# Substitutions in a nanobody directed at MJ0540

The target is the uncharacterized protein MJ0540 from Methanocaldococcus jannaschii.

Target sequence: MEEIIDVKNPKEVIEYLNNIDVDEYVEIYFGRVHVEGRLMHYNDGLIRLVHEKYGIIEVEIEKILDDLLELVHSNGEKRVVLRFY

Starting nanobody (VHH), numbered sequentially along the chain: DVQLVESGGGLVQPGGSLRLSCAASGFTFSLYVMGWFRQAPGKEREFIGAISKSGHTKYYAVSEKGRFTISRDNSKNTLYLQMNSLRPEDTAVYYCAATLDADDIPGAEGWEYWGQGTLVTVSS

This is the structural model for those sequences.
Amino acid sequence: MEEIIDVKNPKEVIEYLNNIDVDEYVEIYFGRVHVEGRLMHYNDGLIRLVHEKYGIIEVEIEKILDDLLELVHSNGEKRVVLRFY
Amino acid sequence: DVQLVESGGGLVQPGGSLRLSCAASGFTFSLYVMGWFRQAPGKEREFIGAISKSGHTKYYAVSEKGRFTISRDNSKNTLYLQMNSLRPEDTAVYYCAATLDADDIPGAEGWEYWGQGTLVTVSS
Repeated sequence: MEEIIDVKNPKEVIEYLNNIDVDEYVEIYFGRVHVEGRLMHYNDGLIRLVHEKYGIIEVEIEKILDDLLELVHSNGEKRVVLRFY
Repeated sequence: DVQLVESGGGLVQPGGSLRLSCAASGFTFSLYVMGWFRQAPGKEREFIGAISKSGHTKYYAVSEKGRFTISRDNSKNTLYLQMNSLRPEDTAVYYCAATLDADDIPGAEGWEYWGQGTLVTVSS
């Protein structure tokens, strides 16, 4: 089941991330960068993901808010796509 | 000419800390993804971590388990590796590397420039 949400206020991504459970899958597109992985940890603007190929990926979300394009959150029951403009 | 010069290596006791630096010249540092690798005697070169052009995205090999922190200062054209809780298994020559590949961070096969390395020895 997929839901697409158009996000006008980038700070809403911060609150959304606070509600994602550990091990759920996250993909983040910002600028020319694509990162993805299972959530390890999220605390106040710093997200840490683990990916089979790329290892542990840390992103300072608060520092890249102006470059955000899309965030995808998925688990076994849902897929949520946040789009930024 | 592009040059990457590592420094800060040396002899350190197990459990100790060490900060490596990589001074870059000959290219526009802020446009490059930077990375750290190491090679122990008789082993293949091993990826440690990478950092995006802006410094806001960092990649670490899972084997490091949070002991290492990569950072950069674009105003000083310098890459850093802070290593904590060092173990004898961390003994290796440490190399910095650079790539212009904007599509893959880290682009494991696409590292264009390499330093000559700095030796880190962890021994009691």

All structures and changes in binding described here are computed predictions, not measurements.

## The CDR2 strand

The first mutant combines Thr57Trp and Lys58Leu in the starting design, which serves as the initial template. Binder Thr57 grazes target Phe30, Val35 and Ile57 through Val59, while binder Lys58 shares a backbone hydrogen bond with target Glu58. When the pair is modeled, the complex is strongly destabilized. No reliable pose emerges, so contacts cannot explain the loss, and neither substitution can be singled out.

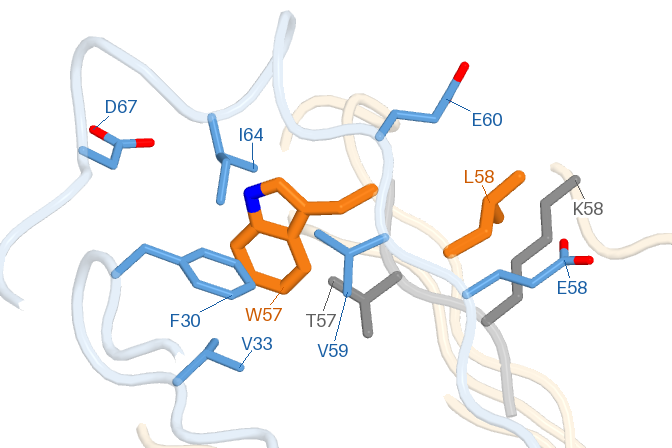
Thr57Trp and Lys58Leu near target Phe30, Val33, Glu58 and Glu60, with old side chains in gray, new ones in orange and target residues in blue. In every panel, a dashed line is a polar contact in that particular model; some don't hold up in repeat predictions, and the text doesn't count them.

His56Lys replaces a histidine that hydrogen-bonds to target Glu60 through both backbone and side chain and rests against target Lys63 and Ile64. The predicted interaction with the target suffers greatly. The binder can no longer be placed with confidence. Loss of the ring and repulsion from target Lys63 are possible causes.

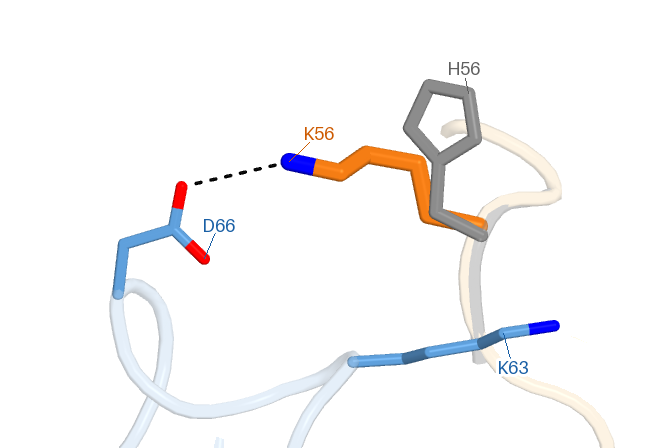
His56Lys beside target Lys63 and Asp66, with the old binder superposed on the new pose.

Lys58Trp and Tyr59Trp alter the lysine paired with target Glu58 and a tyrosine lying against target Val35 and Ile57. Predicted affinity worsens sharply, and the pose is again uncertain. Two adjacent indoles may be too bulky for a strand that must approach the target backbone closely.

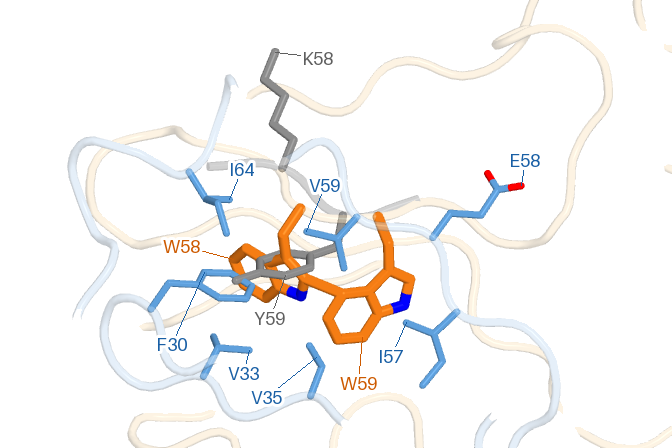
Lys58Trp and Tyr59Trp near target Phe30, Val35, Ile57 and Glu58, with the old binder superposed on the new pose.

Thr57Ile changes only the threonine that skims target Phe30, Val35 and their neighbors. It leaves the modeled hold on the target tighter, and this mutant becomes the template. The isoleucine settles against target Phe30 and Val35, and binder Pro106 gains contact with target Lys53. Isoleucine keeps the β-branching that suits a strand while exchanging a hydroxyl for hydrocarbon, which probably fits this nonpolar patch better.

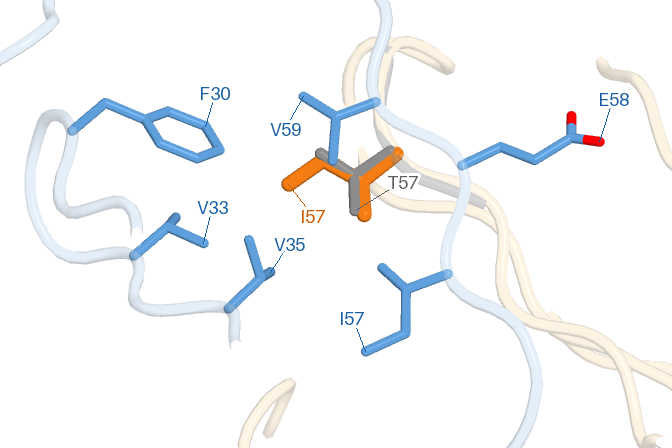
Thr57Ile among target Phe30, Val33, Val35 and Val59.

## The CDR2 turn and CDR3

Lys53Trp replaces a binder lysine with no persistent target contact. Judged against the template, it confers diminished predicted binding. The tryptophan reaches target Arg32 and Val33. In CDR3, Asp103 gains a backbone hydrogen bond to target Tyr54 and Asp104 a salt bridge to target Lys53, which binder Pro106 releases. These changes, mostly gains, do not explain the decline.

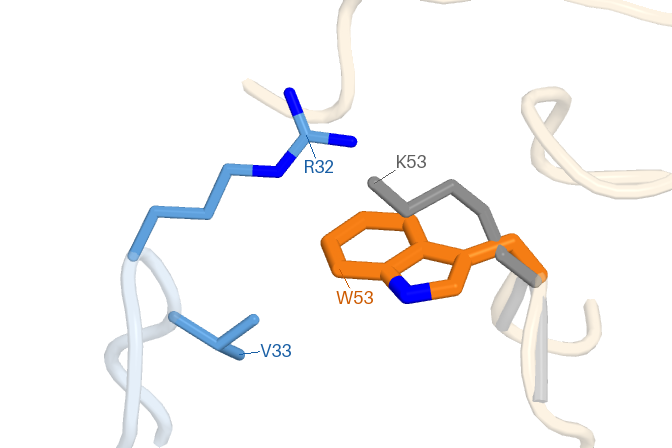
Lys53Trp beside target Arg32 and Val33.

Asp104Gly and Glu112Asp alter two CDR3 residues that have no steady partner on the target. When they are modeled, the stability of the complex is essentially unaffected, and the template stays. Neither new residue engages the target, which probably accounts for the neutral result.

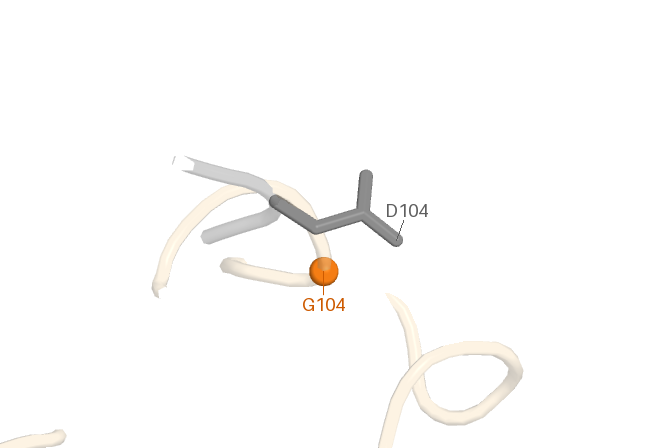
Asp104Gly, with no target residue close enough to be drawn.

His56Gly removes the side chain that bonds to target Glu60 and leans on target Lys63 and Ile64. The computed interaction suffers severely. The backbone bond to Glu60 survives, but the side-chain contacts vanish, binder Ile57 leaves target Val35, and binder Pro106 leaves target Lys53. New contacts, including a salt bridge from binder Asp103 to target Arg32, do not compensate. Together with His56Lys, this suggests that the template needs a side chain here that lies comfortably against Lys63.

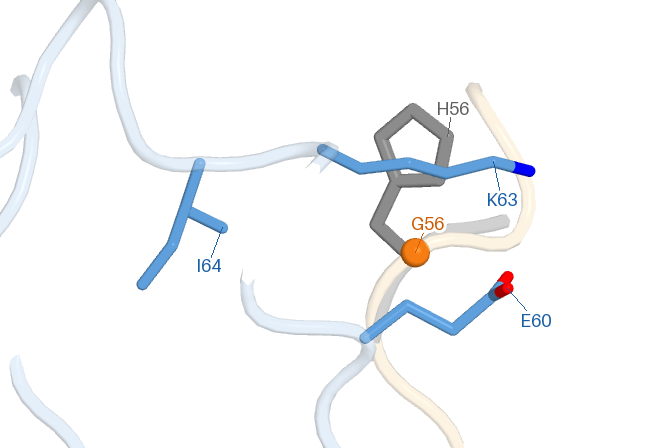
His56Gly beside target Glu60, Lys63 and Ile64.

His56Tyr and Pro106Val change the same histidine and the CDR3 proline that touches target Lys53 and Tyr54. Predicted affinity improves, and both enter the template. Binder Tyr56 keeps the backbone bond and lies against target Glu60, Lys63 and Ile64, while Val106 retains contact with target Tyr54. Binder Asp103 gains a backbone hydrogen bond to that tyrosine, and Asp104 a salt bridge to target Lys53. A larger ring at position 56 plausibly helps, but the two contributions are not separated.

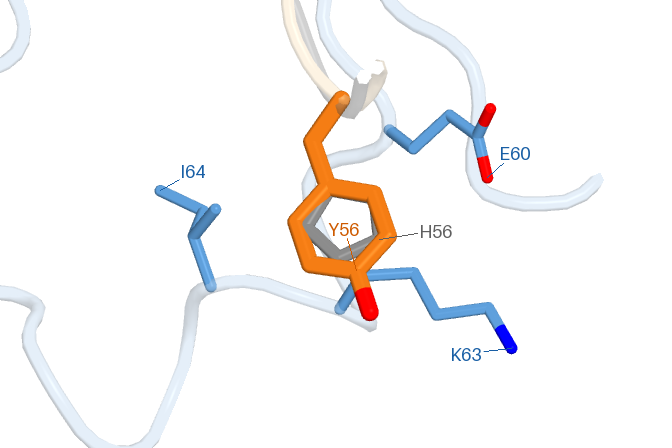
His56Tyr beside target Glu60, Lys63 and Ile64.

## The target's acidic edge and nonpolar patch

Lys58Arg replaces a lysine whose only steady contact is its backbone bond to target Glu58. It leaves the predicted hold tighter and is carried forward. Arginine preserves that bond, forms salt bridges with target Glu58 and Glu60, and rests against the latter. Since the charge is unchanged, the gain likely comes from the reach and breadth of the guanidinium group, which can engage both carboxylates.

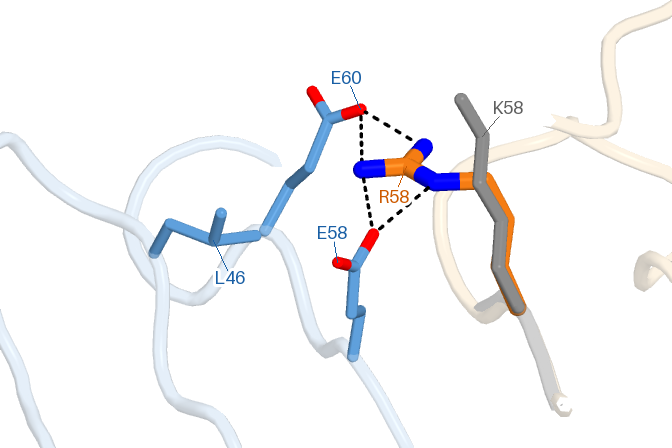
Lys58Arg with target Leu46, Glu58 and Glu60.

Gly55Tyr and Ile105Thr replace a CDR2 glycine that just brushes target Glu60 and a CDR3 isoleucine lying against target Tyr54. Judged against the template, the pair confers slightly improved predicted binding, and both are kept. Binder Tyr55 contacts target Phe30, Val33, Ile64 and Asp67 and hydrogen-bonds to the aspartate, while binder Ile57 reaches target Val59. However, Thr105 makes no lasting contact, and binder Tyr56 loses target Ile64 and Glu60, including the backbone bond. This trade may explain why the gain is small.

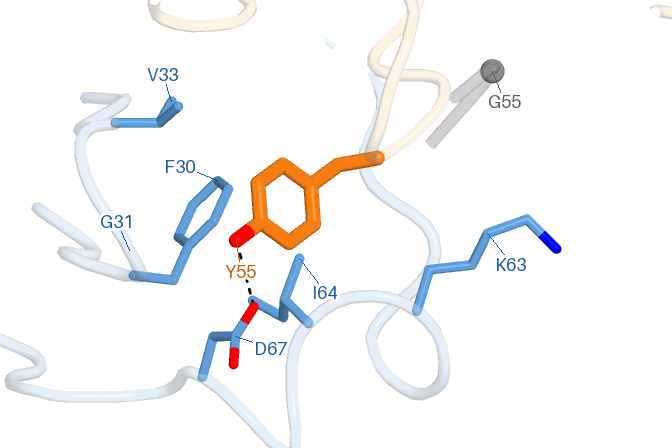
Gly55Tyr among target Phe30, Val33, Ile64 and Asp67, with the old binder superposed on the new pose.

Trp111Phe shrinks a CDR3 aromatic residue with no stable target contact. When it is modeled, the complex is about as stable as before, and the template is retained. The phenylalanine also lacks a partner. Binder Asp103 gains a backbone hydrogen bond to target Tyr54, perhaps offsetting the contacts that binder Tyr56 and Ile57 lose with target Lys63 and Val35, respectively.

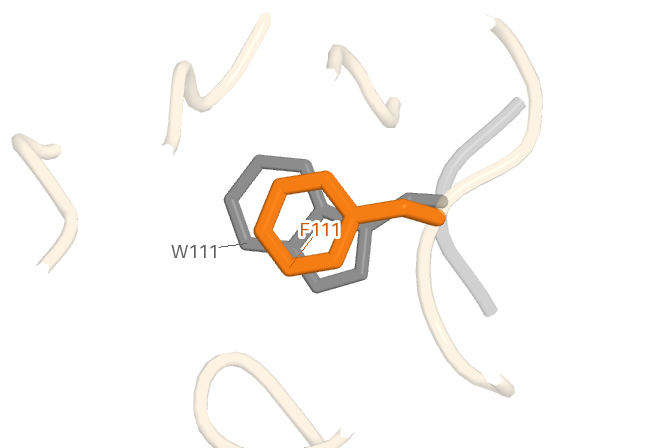
Trp111Phe, with no target residue near enough to be shown.

Tyr55His puts a smaller ring in place of the tyrosine that spans target Phe30, Val33, Ile64 and Asp67. The predicted interaction suffers greatly. Histidine only grazes target Glu60. Binder Tyr56 recovers its earlier contacts, but binder Ile57 loses target Val35 and binder Tyr59 loses target Tyr54. Histidine is probably too short and polar to cover the nonpolar patch and reach Asp67.

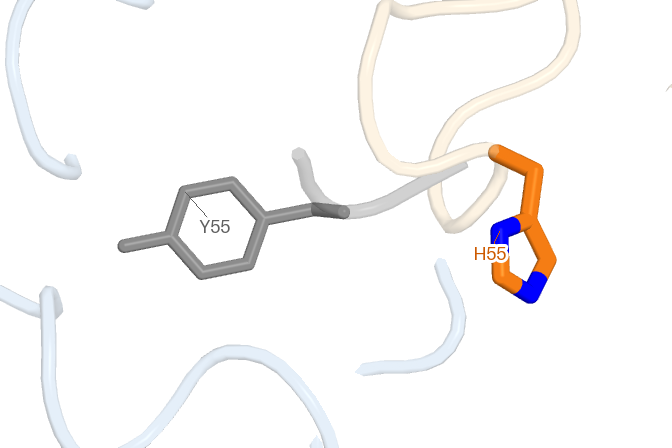
Tyr55His, with the old binder superposed on the new pose and no target residue close enough to be drawn.

## CDR3 near target Lys53 and Tyr54

Val106Pro and Ala108Pro replace a valine that now touches target Tyr54 only lightly and an alanine with no steady contact. Predicted affinity is maintained, and neither is adopted. Pro106 skims target Lys53, Pro108 finds no partner, and binder Tyr59 loses target Tyr54. This stretch seems to contribute little in the present template.

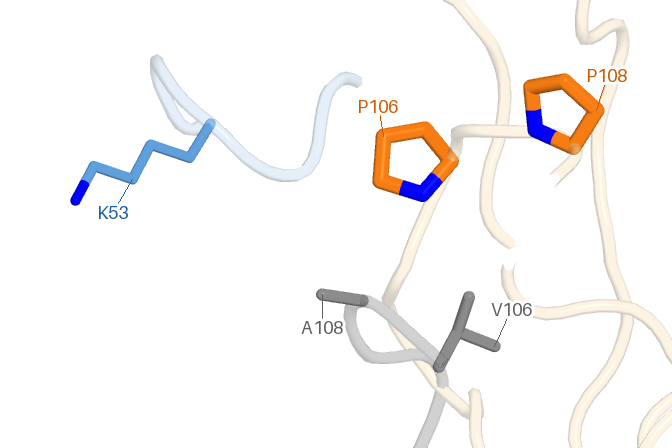
Val106Pro and Ala108Pro near target Lys53, with the old binder superposed on the new pose.

Val106Pro is next paired with Gly107Leu, at a glycine that does not engage the target. The pair leaves the modeled hold about as it was, and the template stands. Leu107 lies against target Tyr54, which Pro106 grazes and binder Tyr59 releases. One contact with this tyrosine may simply replace another.

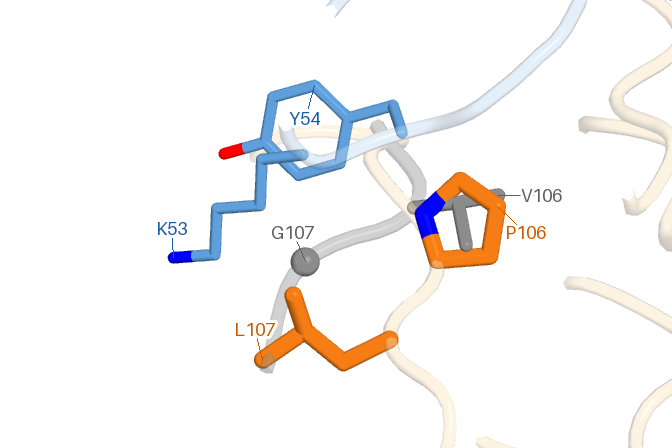
Val106Pro and Gly107Leu near target Lys53 and Tyr54, with the old binder superposed on the new pose.

Gly107Leu alone changes the same unengaged glycine. Judged against the template, it confers no clear change in predicted binding and is not kept. The leucine contacts target Lys53 and Tyr54, this time without a loss elsewhere. Extra packing on these residues thus appears to be worth little, perhaps because it remains partly exposed to solvent.

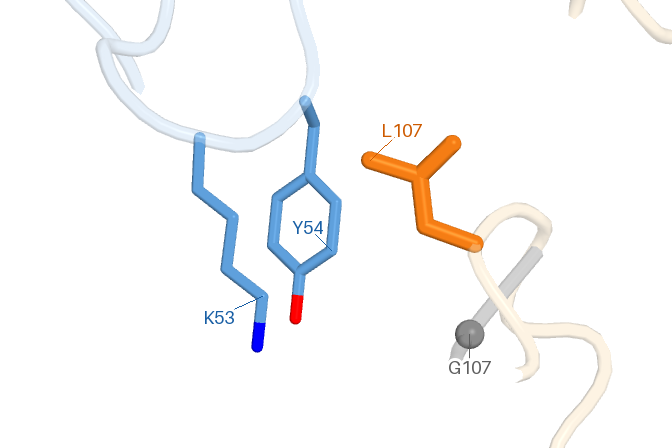
Gly107Leu beside target Lys53 and Tyr54.

## Binder positions 55 to 58 and 103 to 105

Tyr55Gly and Arg58Lys restore two starting residues, removing the ring on the target's Phe30 patch and the arginine that bridges target Glu58 and Glu60. When they are modeled, the complex is destabilized. Gly55 only brushes Glu60, and Lys58 keeps just its backbone bond. Binder Tyr56 regains target Glu60 and Ile64, but binder Ile57 loses target Val35 and Val59, and binder Tyr59 loses target Tyr54. Lost packing and lost salt bridges could both contribute.

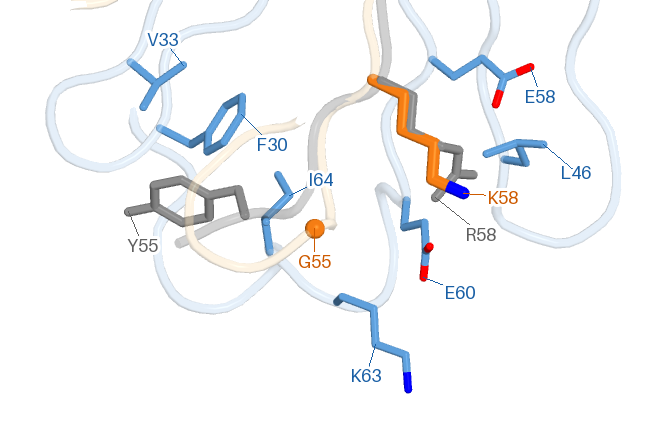
Tyr55Gly and Arg58Lys with target Phe30, Val33, Glu58, Glu60 and Ile64.

Tyr56Glu replaces a tyrosine whose only remaining partner is target Lys63. The predicted interaction is largely unaffected, and the template keeps tyrosine. The glutamate forms a salt bridge with Lys63 but sits near the like charge of target Glu60. Binder Arg58 settles against Glu60 while approaching the positive Lys63. Attraction and repulsion may roughly cancel, and a ring at position 56 may matter less once binder Tyr55 covers target Ile64.

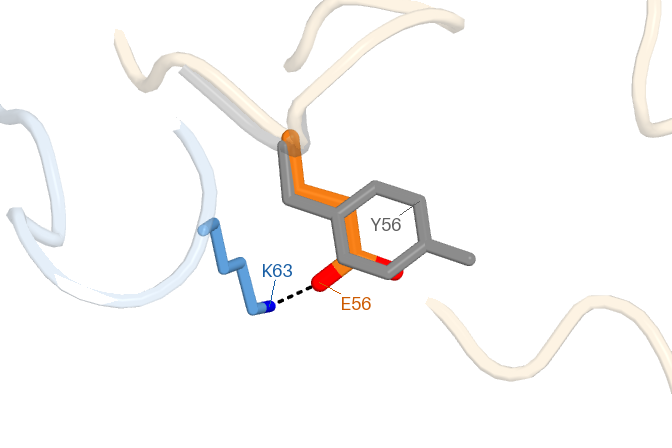
Tyr56Glu beside target Lys63.

Tyr55Gly alone removes the side chain that contacts target Phe30, Val33, Ile64 and Asp67. Predicted affinity worsens. Glycine scarcely reaches target Glu60, and binder Tyr56, Ile57 and Tyr59 change contacts as in the double reversion. This isolates a contribution from Tyr55, probably through both its own packing and the seating of its neighbors. The contacts do not explain why histidine fares worse here than glycine.

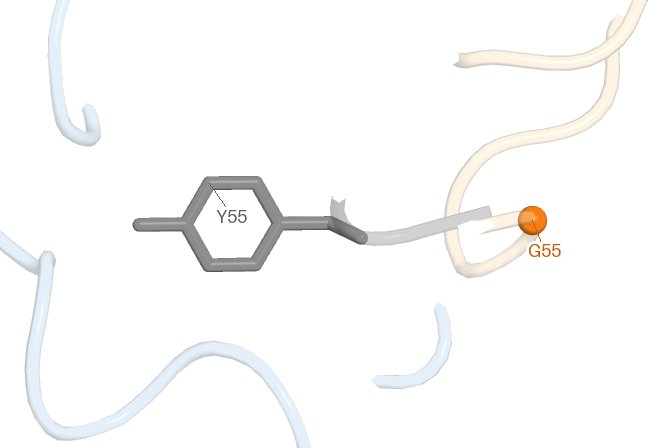
Tyr55Gly, with the old binder superposed on the new pose and no target residue near enough to be shown.

Asp103Trp and Thr105Met enlarge two CDR3 residues that lack persistent target contacts. They leave the predicted hold slightly looser. Neither new side chain engages the target, and binder Tyr59 loses target Tyr54, so the small cost is probably indirect.

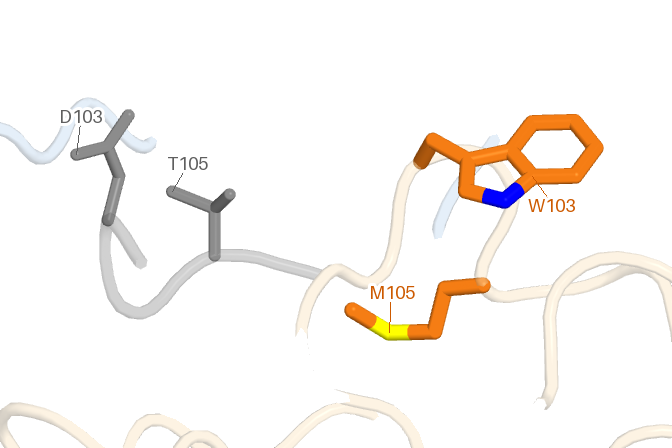
Asp103Trp and Thr105Met, with the old binder superposed on the new pose and no target residue close enough to be drawn.

## The interface as a whole

The best design carries Gly55Tyr, His56Tyr, Thr57Ile, Lys58Arg, Ile105Thr and Pro106Val. It is predicted to bind far better than the starting nanobody, and its interface is modeled with confidence.

Final sequence: DVQLVESGGGLVQPGGSLRLSCAASGFTFSLYVMGWFRQAPGKEREFIGAISKSYYIRYYAVSEKGRFTISRDNSKNTLYLQMNSLRPEDTAVYYCAATLDADDTVGAEGWEYWGQGTLVTVSS

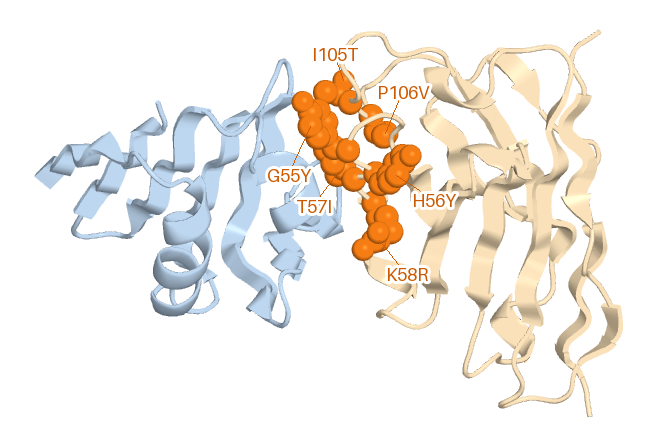
The final complex, with the target in pale blue, the binder in pale orange and side chains that differ from the start as orange spheres.

The predictions favor a binder that pairs with the target's strand, through backbone hydrogen bonds from binder Arg58 to target Glu58 and from binder Tyr60 to target Ile56. Along this segment they favor tyrosine at 55 to cover target Phe30, Val33 and Ile64 and bond to Asp67, isoleucine at 57 against target Phe30, Val35 and Val59, and arginine at 58 to engage target Glu58 and Glu60. Binder Tyr59 and Val62, retained from the start, extend the contact along target Tyr54, Gly55 and Ile57. Position 56 faces target Lys63 and accepts tyrosine or, with Tyr55 present, glutamate.

The predictions disfavor glycine or histidine at 55, tryptophan at 53 and, at least in the earlier templates, glycine or lysine at 56. They also disfavor the paired substitutions that bring tryptophan into positions 57 to 59 while removing the positive charge at 58. Substitutions confined to CDR3 are neutral or slightly unfavorable, so the predicted gains appear to rest mainly on the fit of CDR2.